The target is a 2Fe-2S ferredoxin-type domain-containing protein from Leptospira: MGFKIHFPDLKRNIEVEDQETILDSSLNAGIDLAYSCRFGRCGVCKILLLSGKVEHLSLGKFSLTGEEKEEGFILACRSVPLSDLILPWTKKSPGNKS

The starting binder is an antibody Fv: VH: QVQLVESGGGVVQPGRSLRLSCAASGFTFSKSDMHWVRQAPGKGLEWVAIIFKVRGDTYYADSVKGRFTISRDNSKNTLHLQMNSLRAEDTAIYYCARTPTSSEYKYLYDAMDVWGQGTTVTVSS VL: QSVLTQPPSVSEAPRQRVTISCSGSSSDTEIDSVNWYQQFPGKAPKLLIYYNSNRLSGVSDRFSGSKSGTSASLAISGLQSEDEAYYYCAAIVSTVPGYVFGGGTKLTVL

The predicted pose of the binder on its target:
């Protein structure tokens, strides 16, 4: 039983398999979200959750503070959907390879 | 039955190279992140490298970065570790290990639930 | 020295309880979710506890894990001679790339 992620800027919906991270599901669907370390340390995958809820797999304050969580930010590499989600997408700067 | 079997260990001189293999069976290999972990004689475990299932990204411990290369061949269900410029401190038993697919256990994202029996690498002059 | 510190050894009498700690080697080291492995001599490690406190299927309920802030603990109750082994914590930490194992703890049942 999985959830759906809607990217309104791309006019796309994707399916997320149960317990799969937002990053892995997006990459598998051809949506090139930014990332680098994959371990929750660098913050490159930080994205604003516009709607829905996630489980945060990174329990410490690596690159996502409690205040940022309260404001709706998530780390795509370390977040799993708990509901259907709405996420933004913007083209990243040239040369920023995560 | 889920199984990982390492091979390719041996005795080599410092500065030489060695290539380890890990044969996987009993699970969908392409849906698992794969690791190498080593253990020097009488010492603890040291994580060496991971290759992710998505896009094949690789990451290394600082102790081996630039000398070791992890790779996978999903068509043959095999994991490899190319070890170049070997040093005495690389002497260890080398284990391959998997992180299970996301659907098998809640919260098993960082855990290594299946390990091989290990293959021994000895680097000595 | 590992960035995750464990006591090198612990010992306790049969049927008693022992705890094994795991913490960052400096106050700056943040620890993500902790996994615990058991290793008998000559054998590969075996996963016991994942995501701080979840037991893998088939692991005795005598084993329990917990995490509080910057440290984690493995507790073993009702100690038995077959519990003698090395125990390793492992985590993603804020200060080094990838995964880190603690230095390991030798448990002796007296």
């Amino acid at each position: 039983m999985g959830f759906k992620i809607h990217f309104p800027d791309l006019k796309r919906n994707i399916e997320v398999e149960d317990q799969e991270t937002i990053l892995d599901s997006s990459l598998n669907a051809g949506i090139d979200l930014a990332y680098s370390c994959r371990f929750g340390r660098c913050g490159v995958c930080k994205i604003l959750l516009l709607s829905g809820k996630v489980e945060h797999l990174s329990l410490g304050k690596f690159s996502l503070t409690g205040e940022e969580k309260e404001e709706g930010f998530i780390l795509a590499c370390r977040s799993v959907p708990l509901s259907d989600l709405i996420l933004p997408w913007t083209k990243k700067s040239p040369g920023n390879k995560s | 039955q889920v199984q990982l079997v390492e091979s390719g260990g041996g005795v080599v001189q410092p500065g030489r190279s060695l290539r380890l293999s890990c044969a996987a069976s009993g699970f969908t290999f392409s849906k698992s992140d794969m690791h190498w972990v080593r253990q020097a004689p009488g010492k603890g475990l040291e994580w060496v490298a991971i290759i992710f299932k998505v896009r094949g990204d690789t990451y290394y411990a600082d102790s081996v970065k630039g000398r070791f290369t992890i790779s996978r061949d999903n068509s043959k269900n095999t994991l490899h570790l190319q070890m170049n410029s070997l040093r005495a401190e690389d002497t260890a038993i080398y284990y391959c290990a998997r992180t299970p697919t996301s659907s098998e256990y809640k919260y098993l994202y960082d855990a290594m639930d299946v390990w091989g029996q290990g293959t021994t690498v000895t680097v000595s002059s | 020295q590992s960035v995750l510190t464990q006591p090198p050894s612990v010992s306790e009498a049969p049927r008693q309880r022992v705890t094994i700690s795991c913490s960052g080697s400096s106050s700056d080291t943040e620890i993500d979710s902790v996994n615990w492995y058991q290793q008998f001599p000559g054998k590969a490690p075996k996963l016991l506890i994942y995501y701080n406190s979840n037991r893998l299927s088939g692991v005795s309920d005598r084993f329990s894990g917990s995490k509080s802030g910057t440290s984690a603990s493995l507790a073993i109750s009702g100690l038995q001679s077959e519990d003698e082994a090395y125990y390793y914590c492992a985590a993603i930490v804020s200060t080094v790339p990838g995964y880190v194992f603690g230095g390991g703890t030798k448990l002796t049942v007296l």

The site is mostly loops, with help from a helix bearing Asp24, Leu27 and Asn28. CDR-H2 meets that helix and the stretch from Tyr35 to Phe39, CDR-H3 lies against Gln19 and Glu55, and the light chain covers Ser58 through Phe62. Binder residues carry H: or L: and are numbered sequentially along each chain; target residues have no prefix.

All structures and outcomes here are a model's predictions, unverified by experiment. Each mutant is built on and compared with the template, the best design so far.

What happens to affinity when H:Tyr59→Asp/L:Pro97→Gly/L:Gly98→Asn is introduced? Predicted affinity falls sharply. H:Tyr59 hydrogen-bonds to the Ser36 backbone and lies against Cys37, Arg38 and Phe39. Aspartate keeps only Phe39, while adding a salt bridge to Arg41. L:Gly97 gains a backbone hydrogen bond to Arg41, and position L:98 stays peripheral. These gains probably cannot replace the aromatic ring's broad contact.

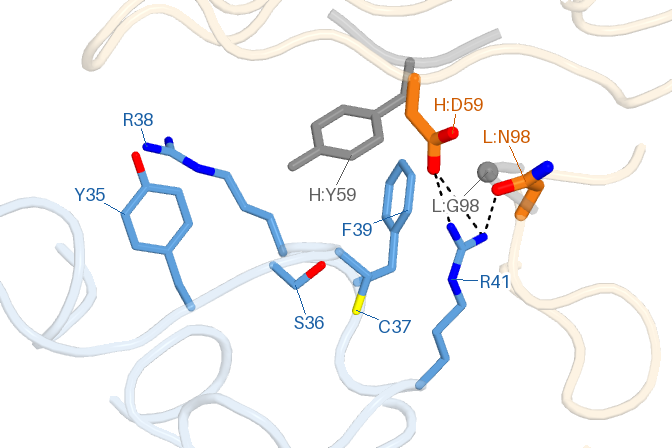
H:Tyr59→Asp and L:Gly98→Asn beside the Tyr35–Phe39 stretch and Arg41, with old side chains gray, new ones orange and target residues blue. In every panel, a dashed line is a polar contact in that particular model; only those that persist from model to model count as bonds in the text.

Would H:Phe52→Trp/H:Ser102→Lys tighten or loosen the grip? Loosen it, the model says. Tryptophan still touches Arg38 and Phe39, but neighboring H:Tyr59 loses its hold on Ser36 and Cys37, suggesting that the larger ring crowds CDR-H2. H:Lys102 trades serine's contacts with Asp18, Gln19 and Glu20 for a salt bridge to Glu17.

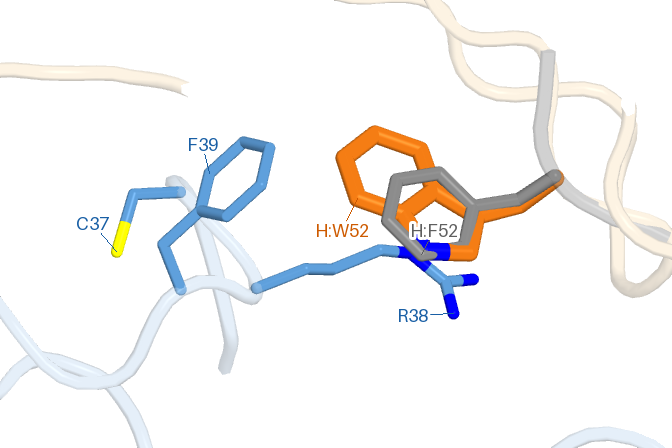
H:Phe52→Trp next to Cys37, Arg38 and Phe39.

True or false: H:Asp57→Glu/L:Pro97→Gln would outperform the template. False, it is predicted to bind far more weakly. Glutamate preserves aspartate's hydrogen bond to Tyr35 and salt bridge to Arg38, but no longer nestles against that arginine. L:Gln97, like proline, only grazes Arg41. The longer acid may fit poorly, though the contacts hardly explain so large a drop.

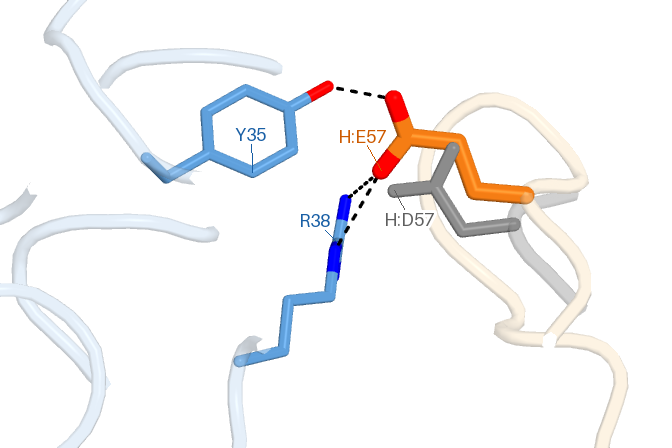
H:Asp57→Glu with Tyr35 and Arg38.

Suppose H:Lys106→Arg/L:Pro97→Asp were present. Would this be a poorer binder? No, a better one by prediction, and it becomes the template. H:Arg106 rests against Gln19 as lysine did. In CDR-L3, aspartate turns a glancing contact with Arg41 into a salt bridge, and nearby L:Ser94 gains a backbone hydrogen bond to the same residue. Pairing with this positive charge is the likeliest benefit.

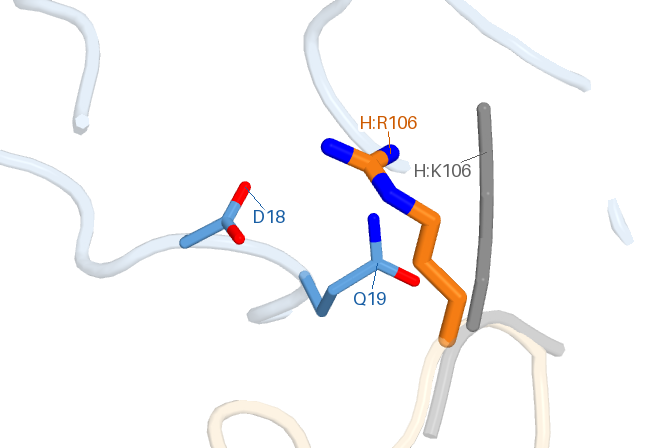
H:Lys106→Arg near Asp18 and Gln19.

What does H:Arg55→Ile/L:Asn52→Val/L:Ser94→Phe do to affinity? Computed affinity drops steeply. Isoleucine retains arginine's contact with Leu27 but cannot pair with Asp32, and L:Val52 loses a faint touch on Leu59. L:Phe94 spreads across Gly40, Arg41 and Ser58 through Gly60, giving up serine's links to Arg41 through the backbone and to Phe62. L:Glu30 also leaves Lys61 and Phe62, so the ring may be pushing these loops apart.

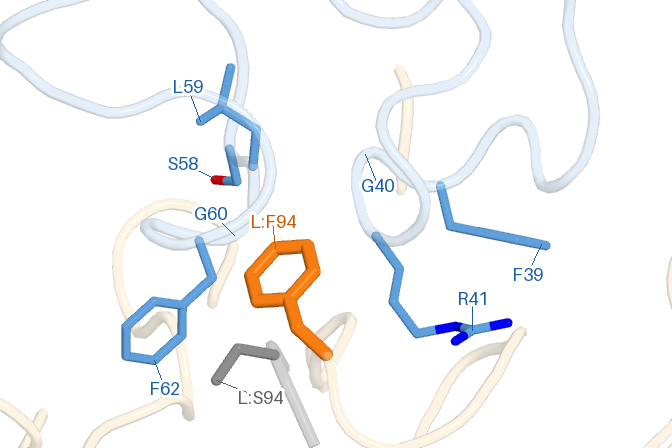
L:Ser94→Phe among Phe39–Arg41, Ser58–Gly60 and Phe62.

Would L:Tyr51→Met/L:Ile92→Asp strengthen or weaken the hold? Weaken it greatly, in the model. Methionine touches Leu57 but cannot supply tyrosine's hydrogen bond to Glu55. L:Ile92 sits between Phe39 and Phe62; aspartate reaches Arg41 for a salt bridge but abandons Phe39. A charge is probably costly in such oily surroundings.

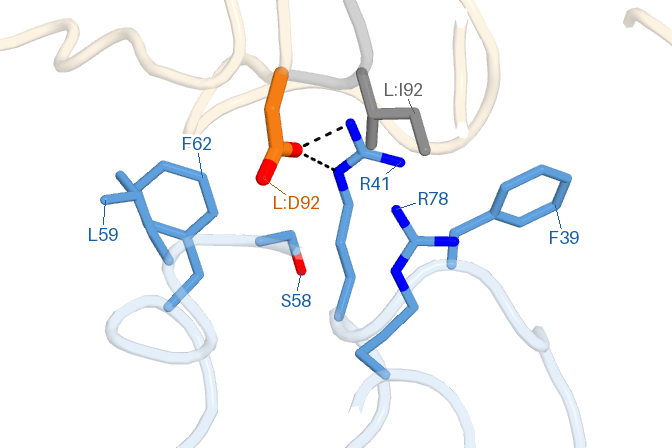
L:Ile92→Asp with Phe39, Arg41 and Phe62.

True or false: H:Val54→Ile/H:Arg55→Gly/H:Thr58→Lys would beat the template. False, it is expected to underperform. Isoleucine reproduces valine's contacts with the helix and Arg38, and position H:58 remains marginal. Glycine loses both Leu27 and Asp32, making it the main suspect.

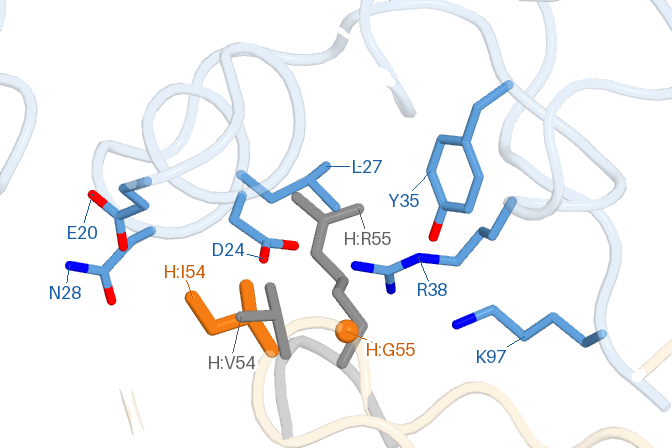
H:Val54→Ile and H:Arg55→Gly beside Asp24, Leu27, Asn28 and Arg38.

Suppose the binder carried H:Lys53→Arg/H:Ser102→Lys/L:Ser94→Gly. Would it bind less well? No, it is predicted to bind better, and it takes over as template. H:Arg53 keeps the salt bridge to Asp24 and extends to Glu20, a good match for this acidic patch. H:Lys102 stays on Gln19 and also touches Glu20. L:Gly94 exchanges serine's contacts for a backbone hydrogen bond with Gly60, a close approach that a missing side chain may permit. The credit cannot be divided, but H:Lys102 evidently works in this company.

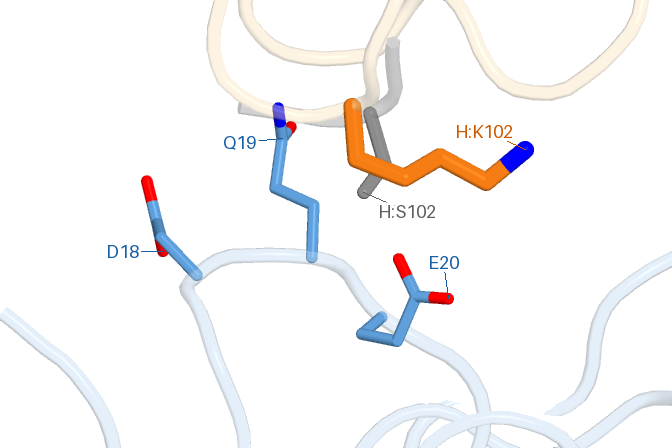
H:Ser102→Lys alongside Asp18, Gln19 and Glu20.

How does affinity respond to H:Arg55→Lys/L:Asp28→Ser? It holds about steady in the prediction, so the template stays. Lysine still leans on Leu27 but misses Asp32, while L:Ser28 only brushes Phe62, which aspartate lay against. Neither lost contact seems essential.

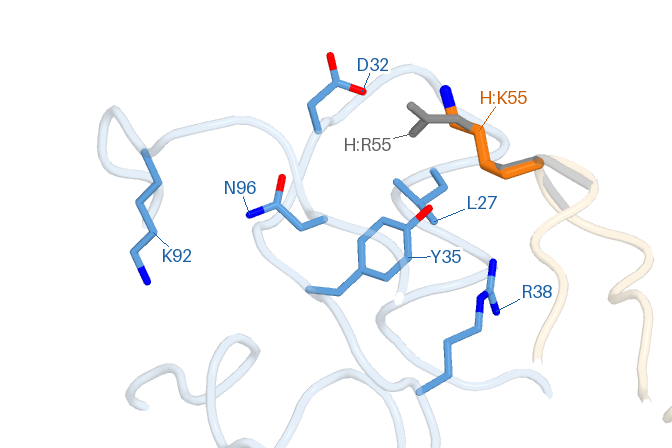
H:Arg55→Lys near Leu27 and Asp32.

Would H:Thr101→Ser/L:Ser33→Ala/L:Ser53→Asn tighten or loosen the grip? Tighten it, by the model's estimate, and all three replacements join the template. The contacts do not explain why. Positions H:101 and L:53 make no lasting contact before or after, L:Ala33 forfeits a hydrogen bond to Ser58, and L:Gly94 loses its bond to Gly60.

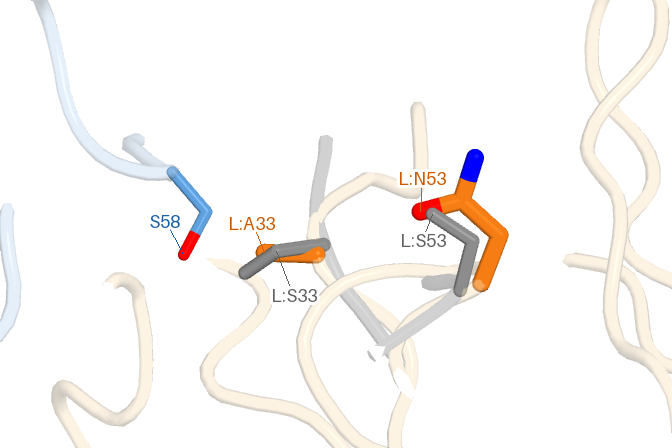
L:Ser33→Ala and L:Ser53→Asn, shown with Ser58.

True or false: H:Arg55→Gly/L:Val93→Thr/L:Thr95→Ser would outdo the template. False, its predicted binding is weaker. Both light-chain positions merely skim the target before and after. Glycine again gives up Leu27 and Asp32. Since lysine managed without Asp32, the likelier cost is uncovering Leu27 or making the loop more flexible.

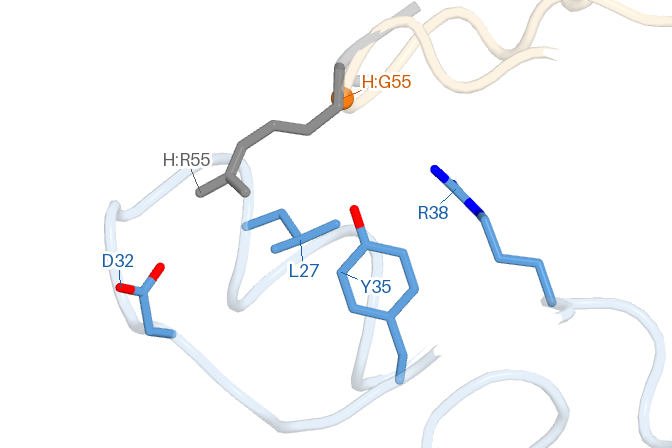
H:Arg55→Gly with Leu27, Asp32, Tyr35 and Arg38.

Suppose H:Asp57→Gly/L:Gly98→Tyr were present. Would binding suffer? Yes, severely, according to the model, which cannot place the binder with confidence. New contacts are therefore unknown. Glycine removes the carboxylate that held Tyr35 and Arg38, while tyrosine adds bulk where L:Gly98 just grazed Phe39. Either could be responsible.

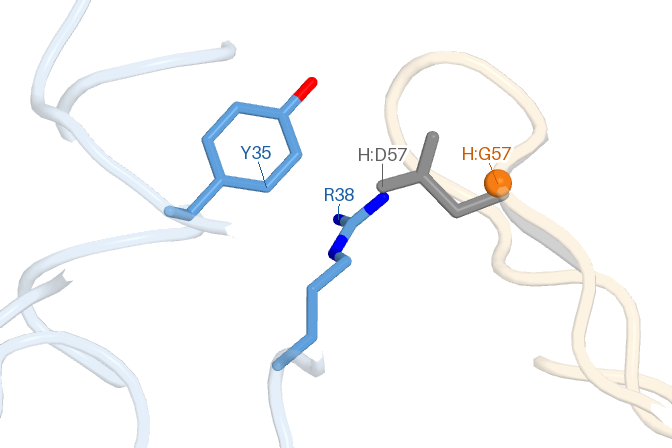
H:Asp57→Gly beside Tyr35 and Arg38.

What happens to affinity with L:Gly94→Pro/L:Asp97→Glu? Modelled affinity falls a long way. Glycine fitted lightly between the target loops carrying Arg41 and Gly60. Proline gains a backbone hydrogen bond to Arg41 and contact with Phe62, but may stiffen CDR-L3. Glutamate loses the Arg41 salt bridge despite its unchanged charge, suggesting that length matters.

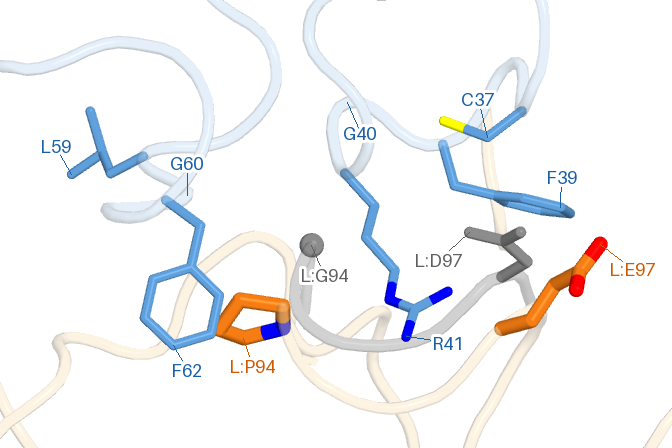
L:Gly94→Pro and L:Asp97→Glu near Phe39, Arg41, Gly60 and Phe62.

Would H:Arg55→Glu/H:Tyr107→His firm up or relax the hold? Neither, likely: the prediction is a tie, and the template stands. Histidine keeps tyrosine's backbone hydrogen bond to Gln19. Glutamate reverses the charge and loses Asp32, yet still covers Leu27, so the side chain's carbon stem appears to matter more than its tip.

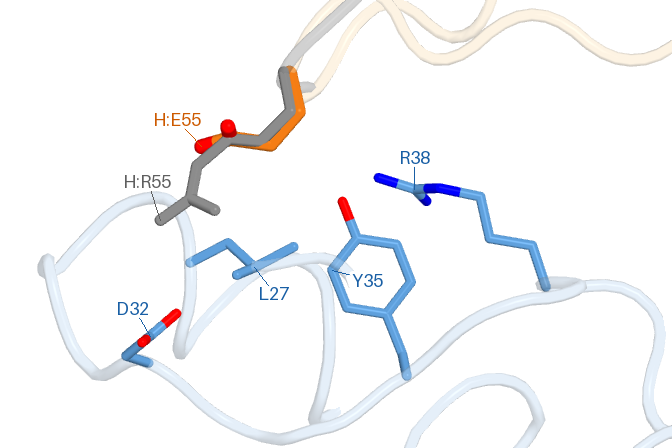
H:Arg55→Glu next to Leu27 and Asp32.

True or false: H:Tyr109→Leu/L:Asp28→Asn/L:Tyr99→Ser would surpass the template. False, it is computed to bind much more weakly. H:Tyr109 spans Gln19 and Leu57 and hydrogen-bonds to Glu55. Leucine keeps Leu57 and meets Arg78, but loses the others. The light-chain replacements let go of Phe62 and Phe39. The binder shifts, and H:Lys102 and H:Tyr105 release Gln19, hinting that H:Tyr109 holds CDR-H3 in place.

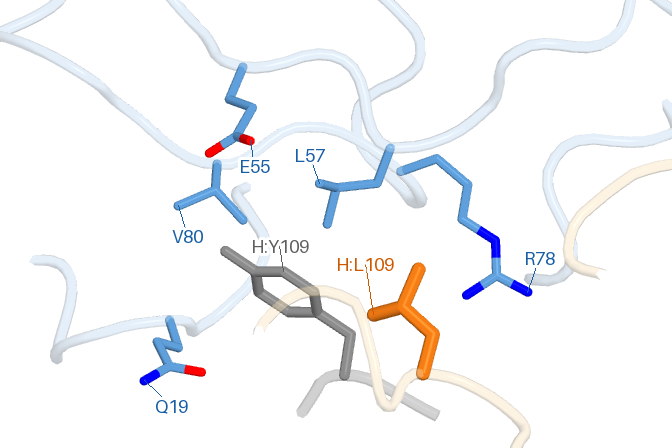
H:Tyr109→Leu among Gln19, Glu55, Leu57, Arg78 and Val80.

The best design combines H:Lys106→Arg/L:Pro97→Asp, H:Lys53→Arg/H:Ser102→Lys/L:Ser94→Gly and H:Thr101→Ser/L:Ser33→Ala/L:Ser53→Asn. It has a confidently modelled interface and is predicted to bind far better than the start.

Its sequence is: VH: QVQLVESGGGVVQPGRSLRLSCAASGFTFSKSDMHWVRQAPGKGLEWVAIIFRVRGDTYYADSVKGRFTISRDNSKNTLHLQMNSLRAEDTAIYYCARTPSKSEYRYLYDAMDVWGQGTTVTVSS VL: QSVLTQPPSVSEAPRQRVTISCSGSSSDTEIDAVNWYQQFPGKAPKLLIYYNNNRLSGVSDRFSGSKSGTSASLAISGLQSEDEAYYYCAAIVGTVDGYVFGGGTKLTVL

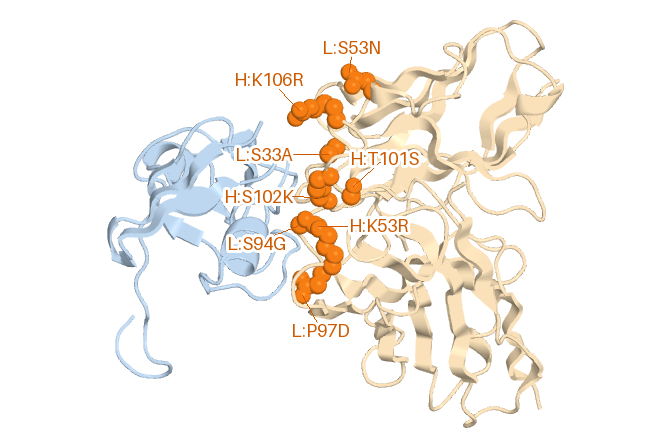
The final complex, with the target pale blue, the binder pale orange and side chains that differ from the start as orange spheres.

With the caution that every replacement was tested alongside others, the predictions favor a CDR-H2 that closely fits Tyr35 through Phe39, using H:Phe52, H:Tyr59 and the short acid H:Asp57. Position H:55 seems to need a long side chain over Leu27, whatever its charge. The acidic patch of Asp18, Glu20 and Asp24 suits basic residues at H:53, H:102 and H:106, while H:Tyr109 and L:Tyr51 hold Glu55. In CDR-L3, the predictions favor hydrophobic L:Ile92 against Phe39, tiny L:Gly94, and L:Asp97 paired with Arg41. They argue against lengthening either key aspartate, glycine at H:55 or H:57, bulk or rigidity at L:94, and sacrificing contact around Phe39 to gain a salt bridge.